Student: What part of the target does the binder cover?

Tutor: A mostly helical surface of a bacterial fumarase C C-terminal domain-containing protein, with nonpolar side chains flanked by charged and polar ones. The 92-residue minibinder meets it with two helices and a strand.

Student: Here are the starting sequences.

Target: MGLEARKDNIKRHLEDSLMTVTALTPKLGYDRAVQVAMTAFEKNISLREAVIILGLLSAEEFDDAVKFERMLGYKR

Binder: QSEIEEFMELLEELVEEFAPLLPPDDEDGRRRRAILVFLIPLEVFREVSPSLRMRPRPDRDFIEVEIEDEDGERRRLRFHFDPDGSIRIEED

How are the mutants judged?

Tutor: Each is compared with the working design, the best so far. All structures and changes in binding are computed predictions, unconfirmed by measurement.

Student: What about Phe38Gly with Leu39Lys? In the binder's second helix, Phe38 lies against target Ala37 and Met38, and Leu39 against Ser17 and Val21.

Tutor: Computed binding goes down, and the mutant has no reliable pose. Glycine removes a ring and tends to weaken helices, while lysine brings charge to a largely nonpolar spot. Either could be responsible.

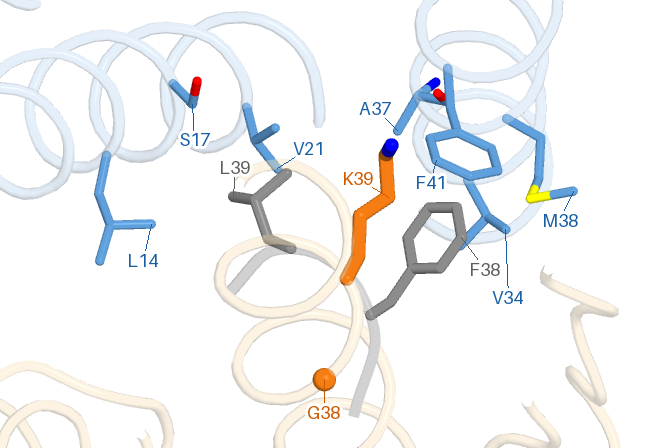
Leu39Lys and Phe38Gly overlaid on the earlier pose near target Ser17, Val21, Ala37 and Met38, with old side chains gray, new ones orange and target residues blue. In every panel, a dashed line is a polar contact in that particular model; the text follows the consensus of the predictions, so the two can differ.

Student: And Phe38Met with Glu17Asp? Glu17, in the first helix, forms a salt bridge with target Lys11.

Tutor: Predicted binding is about level, so we keep the starting design. The pose is uncertain, but conserving one residue's greasiness and the other's charge may be enough.

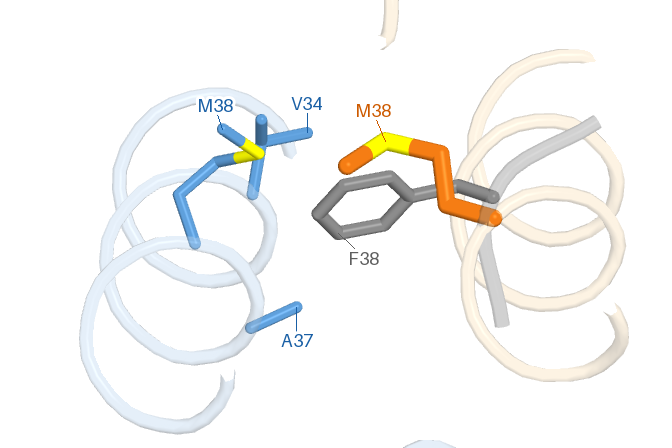
Phe38Met near target Val34, Ala37 and Met38.

Student: Binder Glu6 and Glu47 both pair with target Arg6, and Glu47 also touches Ile10 and makes a backbone hydrogen bond with Arg6. What do Glu6Tyr and Glu47Asn do?

Tutor: They bring a predicted loss. Removing both negative charges near that arginine might be costly, though there is no dependable structure to show it.

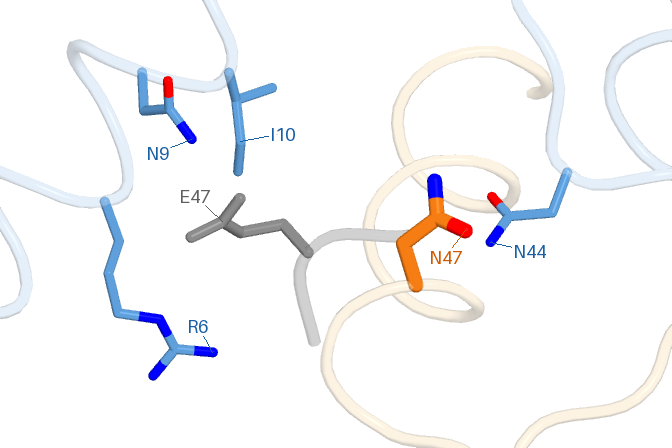
Glu47Asn overlaid on the earlier pose near target Arg6, Asn9 and Ile10.

Student: Suppose we combine Arg31His, where there is no steady target contact, with Leu39Tyr, beside target Ser17 and Val21.

Tutor: Computed binding falls, with the placement unresolved. Tyrosine's hydroxyl could be awkward to bury, but the histidine may contribute too.

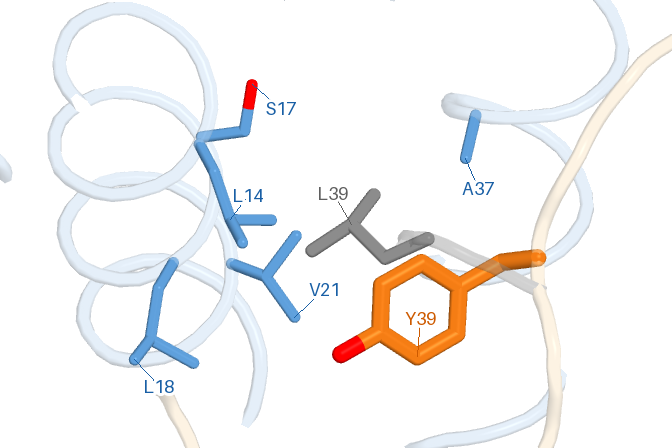
Leu39Tyr overlaid on the earlier pose near target Ser17, Leu18 and Val21.

Student: How about Leu39Phe with Pro58Ala? That strand proline only grazes target Tyr30 and Val34.

Tutor: The prediction hardly moves. The pose remains unclear, but a ring at binder position 39 seems tolerable in itself.

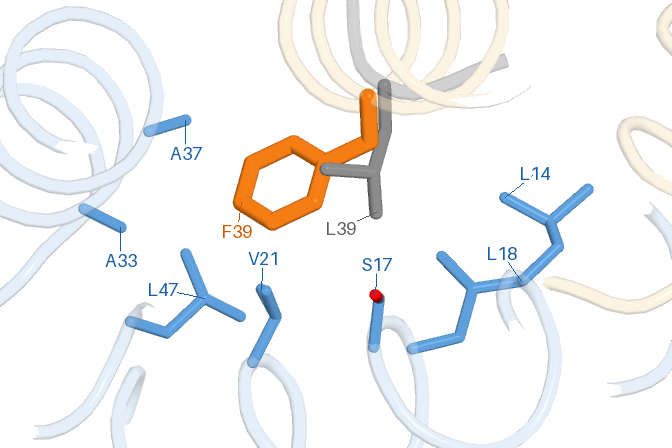
Leu39Phe near target Ser17, Leu18, Val21 and Ala37.

Student: What of Arg30Ile, Leu39His and Glu47Gln? Binder Arg30 has no regular partner, while the other two hold the contacts we discussed.

Tutor: Computed binding is essentially unchanged, so none is kept. Ile30 reaches target Thr25, and His39 stays against Val21 while hydrogen-bonding to Ser17. Gln47 keeps Ile10 but loses Arg6. The new contacts may offset that loss.

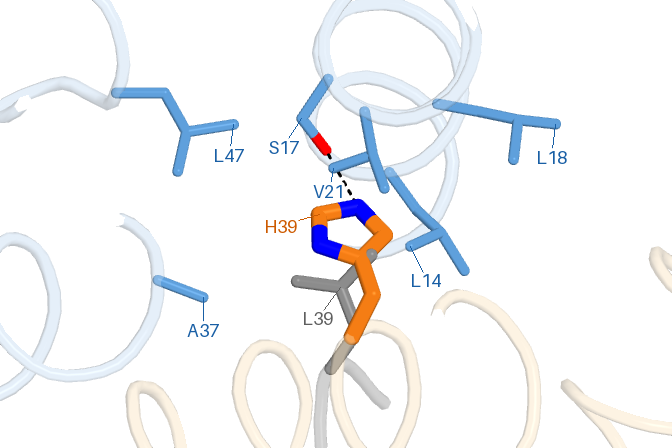
Leu39His near target Ser17, Leu18 and Val21.

Student: Then Leu10Trp, Ala34Leu and Leu42Ile? Binder Leu10 rests on target Lys7 and Leu42 on Phe41, while Ala34 has no stable contact.

Tutor: There is no clear predicted change, and we pass over them. Trp10 adds target Ile10, Ile42 keeps Phe41, and Leu34 meets Val21, Tyr30, Ala33 and Val34. The contacts don't explain why this extra coverage brings nothing.

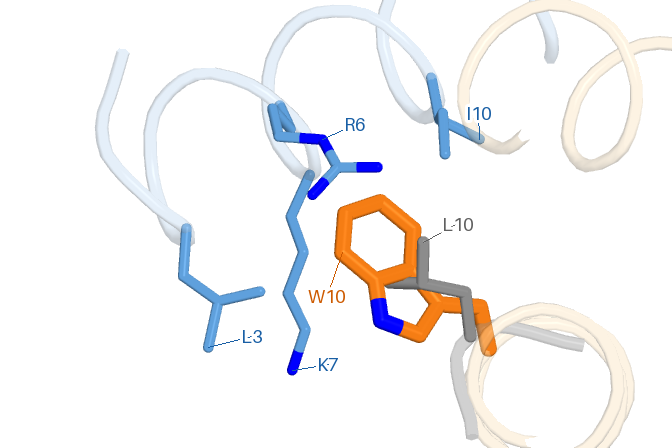
Leu10Trp near target Leu3, Arg6, Lys7 and Ile10.

Student: What happens with Phe45His and Pro58Ile? Binder Phe45 leans on target Phe41, and Pro58 skims Tyr30 and Val34.

Tutor: Computed binding goes up, and this becomes the working design. His45 has no steady contact, but Ile58 settles against target Val34. Binder Ile35 also gains Val21 and Ala33, and Glu43 hydrogen-bonds to His13. Isoleucine suits both a strand and a nonpolar neighbor, though the mutations can't be credited separately.

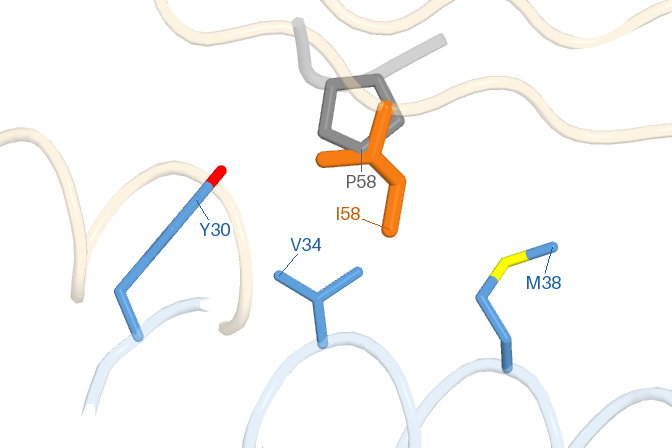
Pro58Ile near target Tyr30, Val34 and Met38.

Student: Binder Arg32 now touches target Thr25, and Met54, on the strand, touches Phe41. What about Arg32Thr with Met54Arg?

Tutor: The predicted loss is large, and no trustworthy pose emerges. Perhaps arginine covers Phe41 less well than uncharged methionine, or threonine is too short and unfavorable in a helix.

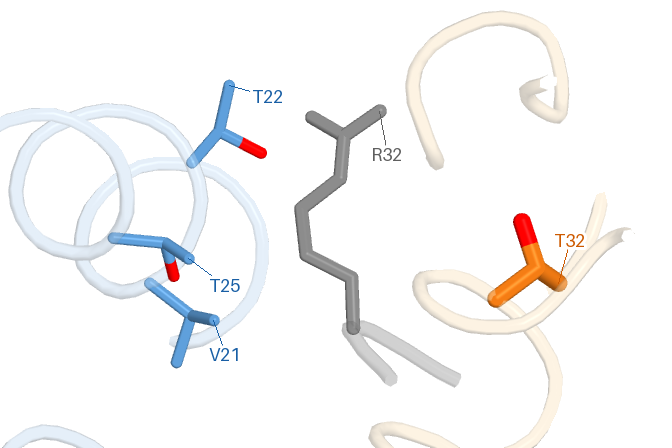
Arg32Thr overlaid on the earlier pose near target Val21, Thr22 and Thr25.

Student: And Glu43Leu with Ile58Ala? Glu43 hydrogen-bonds to target His13 and touches Leu14, while Ile58 sits on Val34.

Tutor: Down goes computed binding. Leu43 touches target Ile10, His13 and Leu14 but cannot make that hydrogen bond. Ala58 still reaches Val34 with less side chain, and binder Glu47 loses some contact with Arg6. Reduced polarity at 43 or reduced bulk at 58 could explain it.

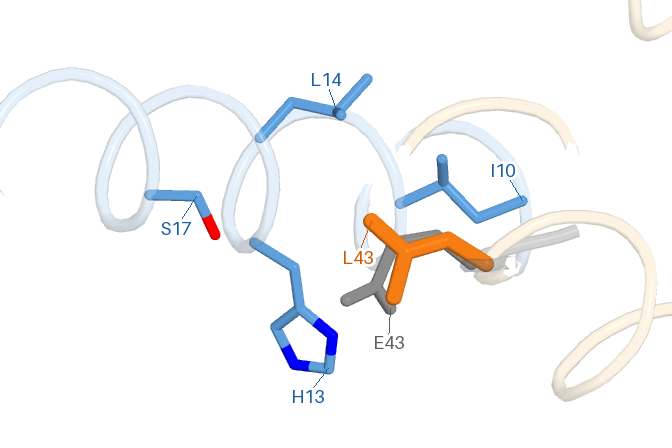
Glu43Leu near target Ile10, His13, Leu14 and Ser17.

Student: What do Arg32Leu and Val48Phe give? Those second-helix residues touch target Thr25 and Arg6, respectively.

Tutor: A large predicted gain, and both enter the working design. Leu32 spans target Thr22 and Thr25, and Phe48 lies against Arg6. Binder Phe18 also picks up Leu18, although Glu43's hydrogen bond to His13 goes. Leucine plausibly suits the threonine methyl groups, and an aromatic ring can cover an arginine side chain. Their shares of the gain are unknown.

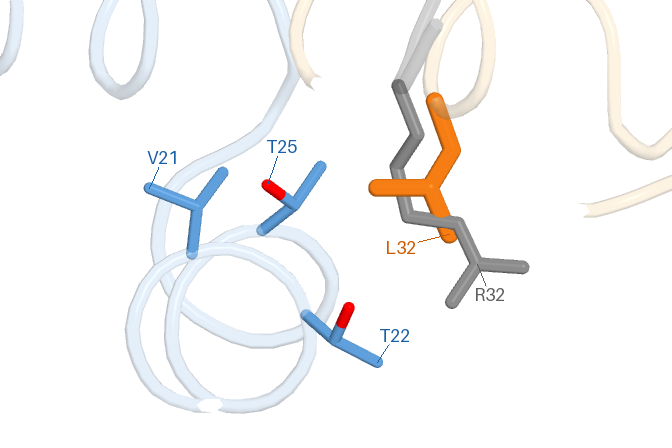
Arg32Leu near target Val21, Thr22 and Thr25.

Student: How does Glu6Asn with Val44Gln fare? Binder Glu6 touches target Leu3 and pairs with Arg6, and Val44 touches Ile10.

Tutor: Computed binding drops sharply, and the binder shifts. Asn6 has no lasting contact, Gln44 meets target Ile10 and His13, and binder Leu39 leaves Leu18 and Val21. A longer, polar side chain against Ile10 may disturb how the helix sits.

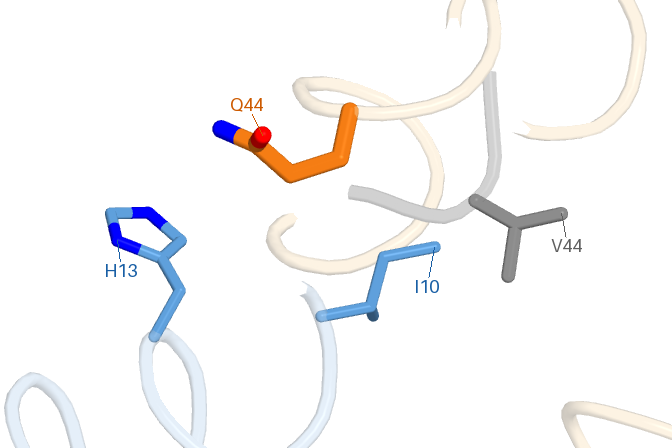
Val44Gln near target Ile10 and His13, with the old binder overlaid on the new pose.

Student: Consider Glu6Ser, Leu32Phe and Ile40Pro. Besides Glu6's contacts, these involve Leu32 on target Thr22 and Thr25, and Ile40 on Leu14.

Tutor: That mutant shows a steep predicted loss and can't be placed with confidence. Proline inside the second helix is my main suspect because it interrupts backbone hydrogen bonding, but it isn't tested alone.

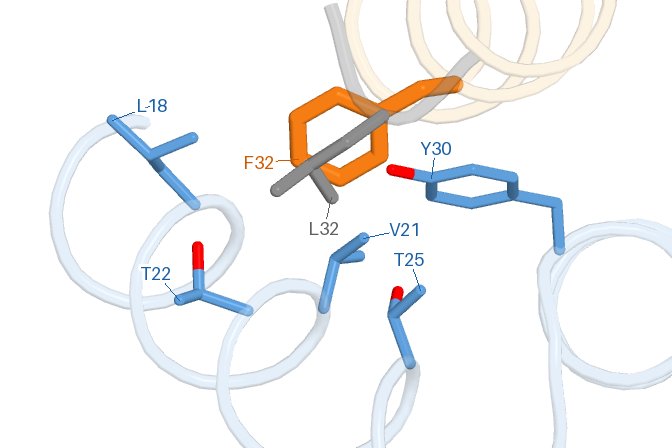
Leu32Phe near target Val21, Thr22 and Thr25.

Student: What about Glu13Asp, Glu47Ile and Pro56Met? Binder Glu13 pairs with target Lys7, Glu47 contacts Arg6 and Ile10, and Pro56 touches Met38 and Phe41.

Tutor: Computed binding goes far down. Asp13 keeps its salt bridge, and Ile47 touches both partners but lacks the backbone hydrogen bond. Met56 loses its hold on the target, and binder Glu6 loses Leu3 and Arg6. Proline's compact ring may fit that patch better than a flexible chain.

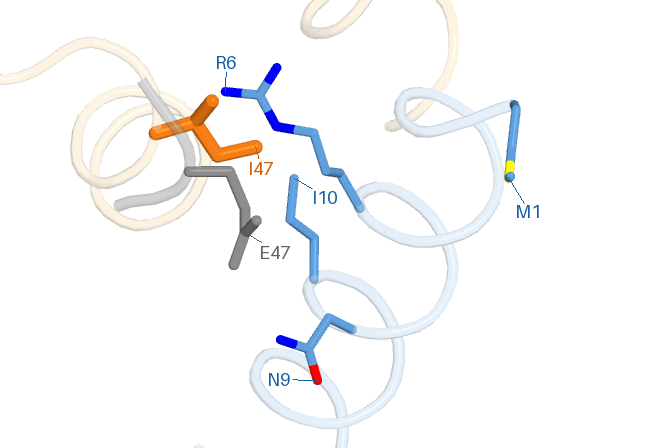
Glu47Ile near target Arg6, Asn9 and Ile10.

Student: And Leu10Thr, Glu43Thr and Arg46Glu? Binder Leu10 touches target Leu3, Arg6 and Lys7. Glu43 touches His13 and Leu14 and hydrogen-bonds to Ser17, while Arg46 brushes Asn44 and Ile45.

Tutor: Predicted binding holds about steady, and the working design stays. Thr43 retains target His13 and Leu14, while Thr10 and Glu46 make only glancing contacts. The Ser17 hydrogen bond therefore seems dispensable.

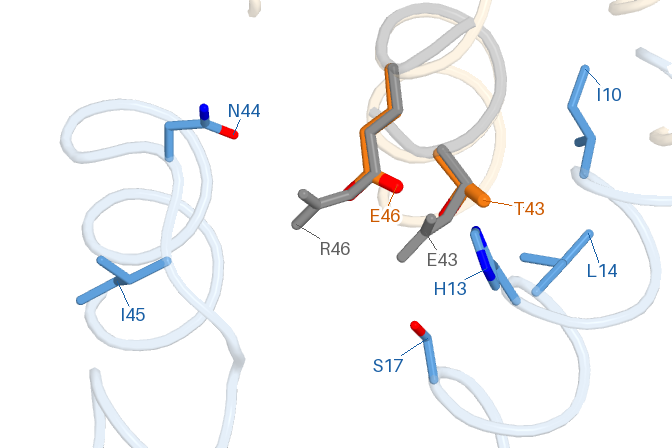
Glu43Thr and Arg46Glu near target His13, Leu14, Ser17, Asn44 and Ile45.

Student: What if Glu43Thr comes with Glu9Leu and Ile35Leu instead? Binder Glu9 is just within reach of target Leu3, and Ile35 sits among Val21, Ala33 and Val34.

Tutor: This is a predicted gain, and all three carry forward. Leu9 has no steady contact, Leu35 keeps the same partners, and Thr43 touches target His13 and Leu14. Binder Arg46 now hydrogen-bonds to target Asn44 and the backbone of Ile45. Those bonds, or leucine's preference for helices, may help. Binder Glu6 loses its salt bridge, so that pairing looks optional.

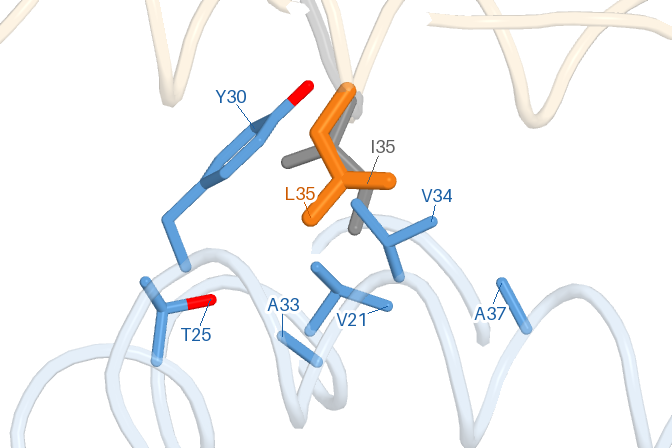
Ile35Leu near target Val21, Ala33 and Val34.

Student: What do Leu36Ala and Ile40Val do? Binder Leu36 covers target Leu18 and Val21, and Ile40 covers Leu14.

Tutor: Computed binding falls heavily. Ala36 scarcely reaches target Leu18, Val40 still touches Leu14, and binder Phe48 loses Ile10 and its backbone hydrogen bond with Arg6. Shrinking both side chains probably leaves the nonpolar center underfilled.

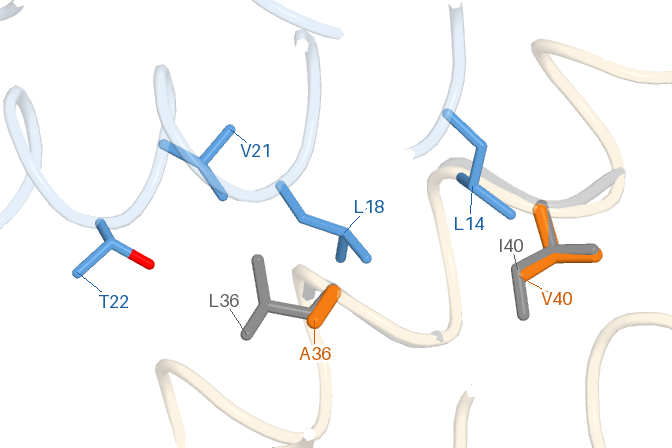
Leu36Ala and Ile40Val near target Leu14, Leu18 and Val21.

Student: Which design is best overall?

Tutor: The one carrying Glu9Leu, Arg32Leu, Ile35Leu, Glu43Thr, Phe45His, Val48Phe and Pro58Ile. Its predicted binding is far above the start's, and its interface is modelled with confidence.

Final sequence: QSEIEEFMLLLEELVEEFAPLLPPDDEDGRRLRALLVFLIPLTVHREFSPSLRMRPRIDRDFIEVEIEDEDGERRRLRFHFDPDGSIRIEED

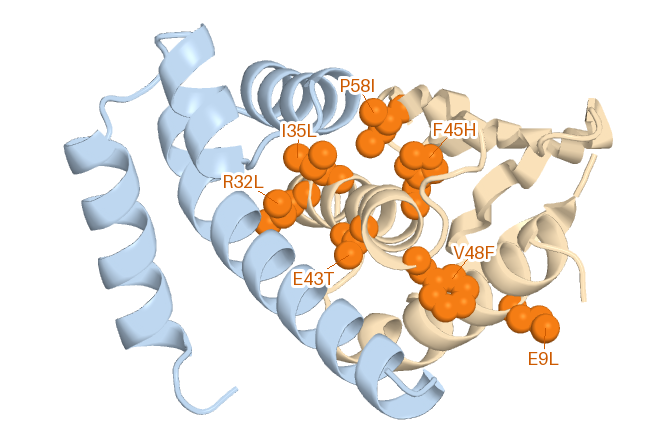
The final complex, with the target pale blue, the binder pale orange and side chains that differ from the start as orange spheres.

Student: So what does this target want from a binder?

Tutor: The predictions favor an intact second helix with substantial nonpolar side chains. Binder Leu35, Leu36, Leu39 and Ile40 together cover target Leu14, Leu18, Val21, Ala33 and Val34. At the ends, leucine at 32 meets target Thr25, and an aromatic ring at 48 meets Leu3, Arg6 and Ile10. Binder Phe38, Leu42, Met54 and Pro56 cover target Met38 and Phe41.

Around that center, acidic residues at binder 13 and 17 pair with target Lys7 and Lys11, a small polar residue fits at 43, and Arg46 hydrogen-bonds to the target loop.

The predictions argue against shrinking 36 and 40 together, proline or glycine in that helix, charge at 39 or 54, glutamine at 44, and methionine at 56. Since every mutant combines mutations, these preferences for individual positions remain inferences.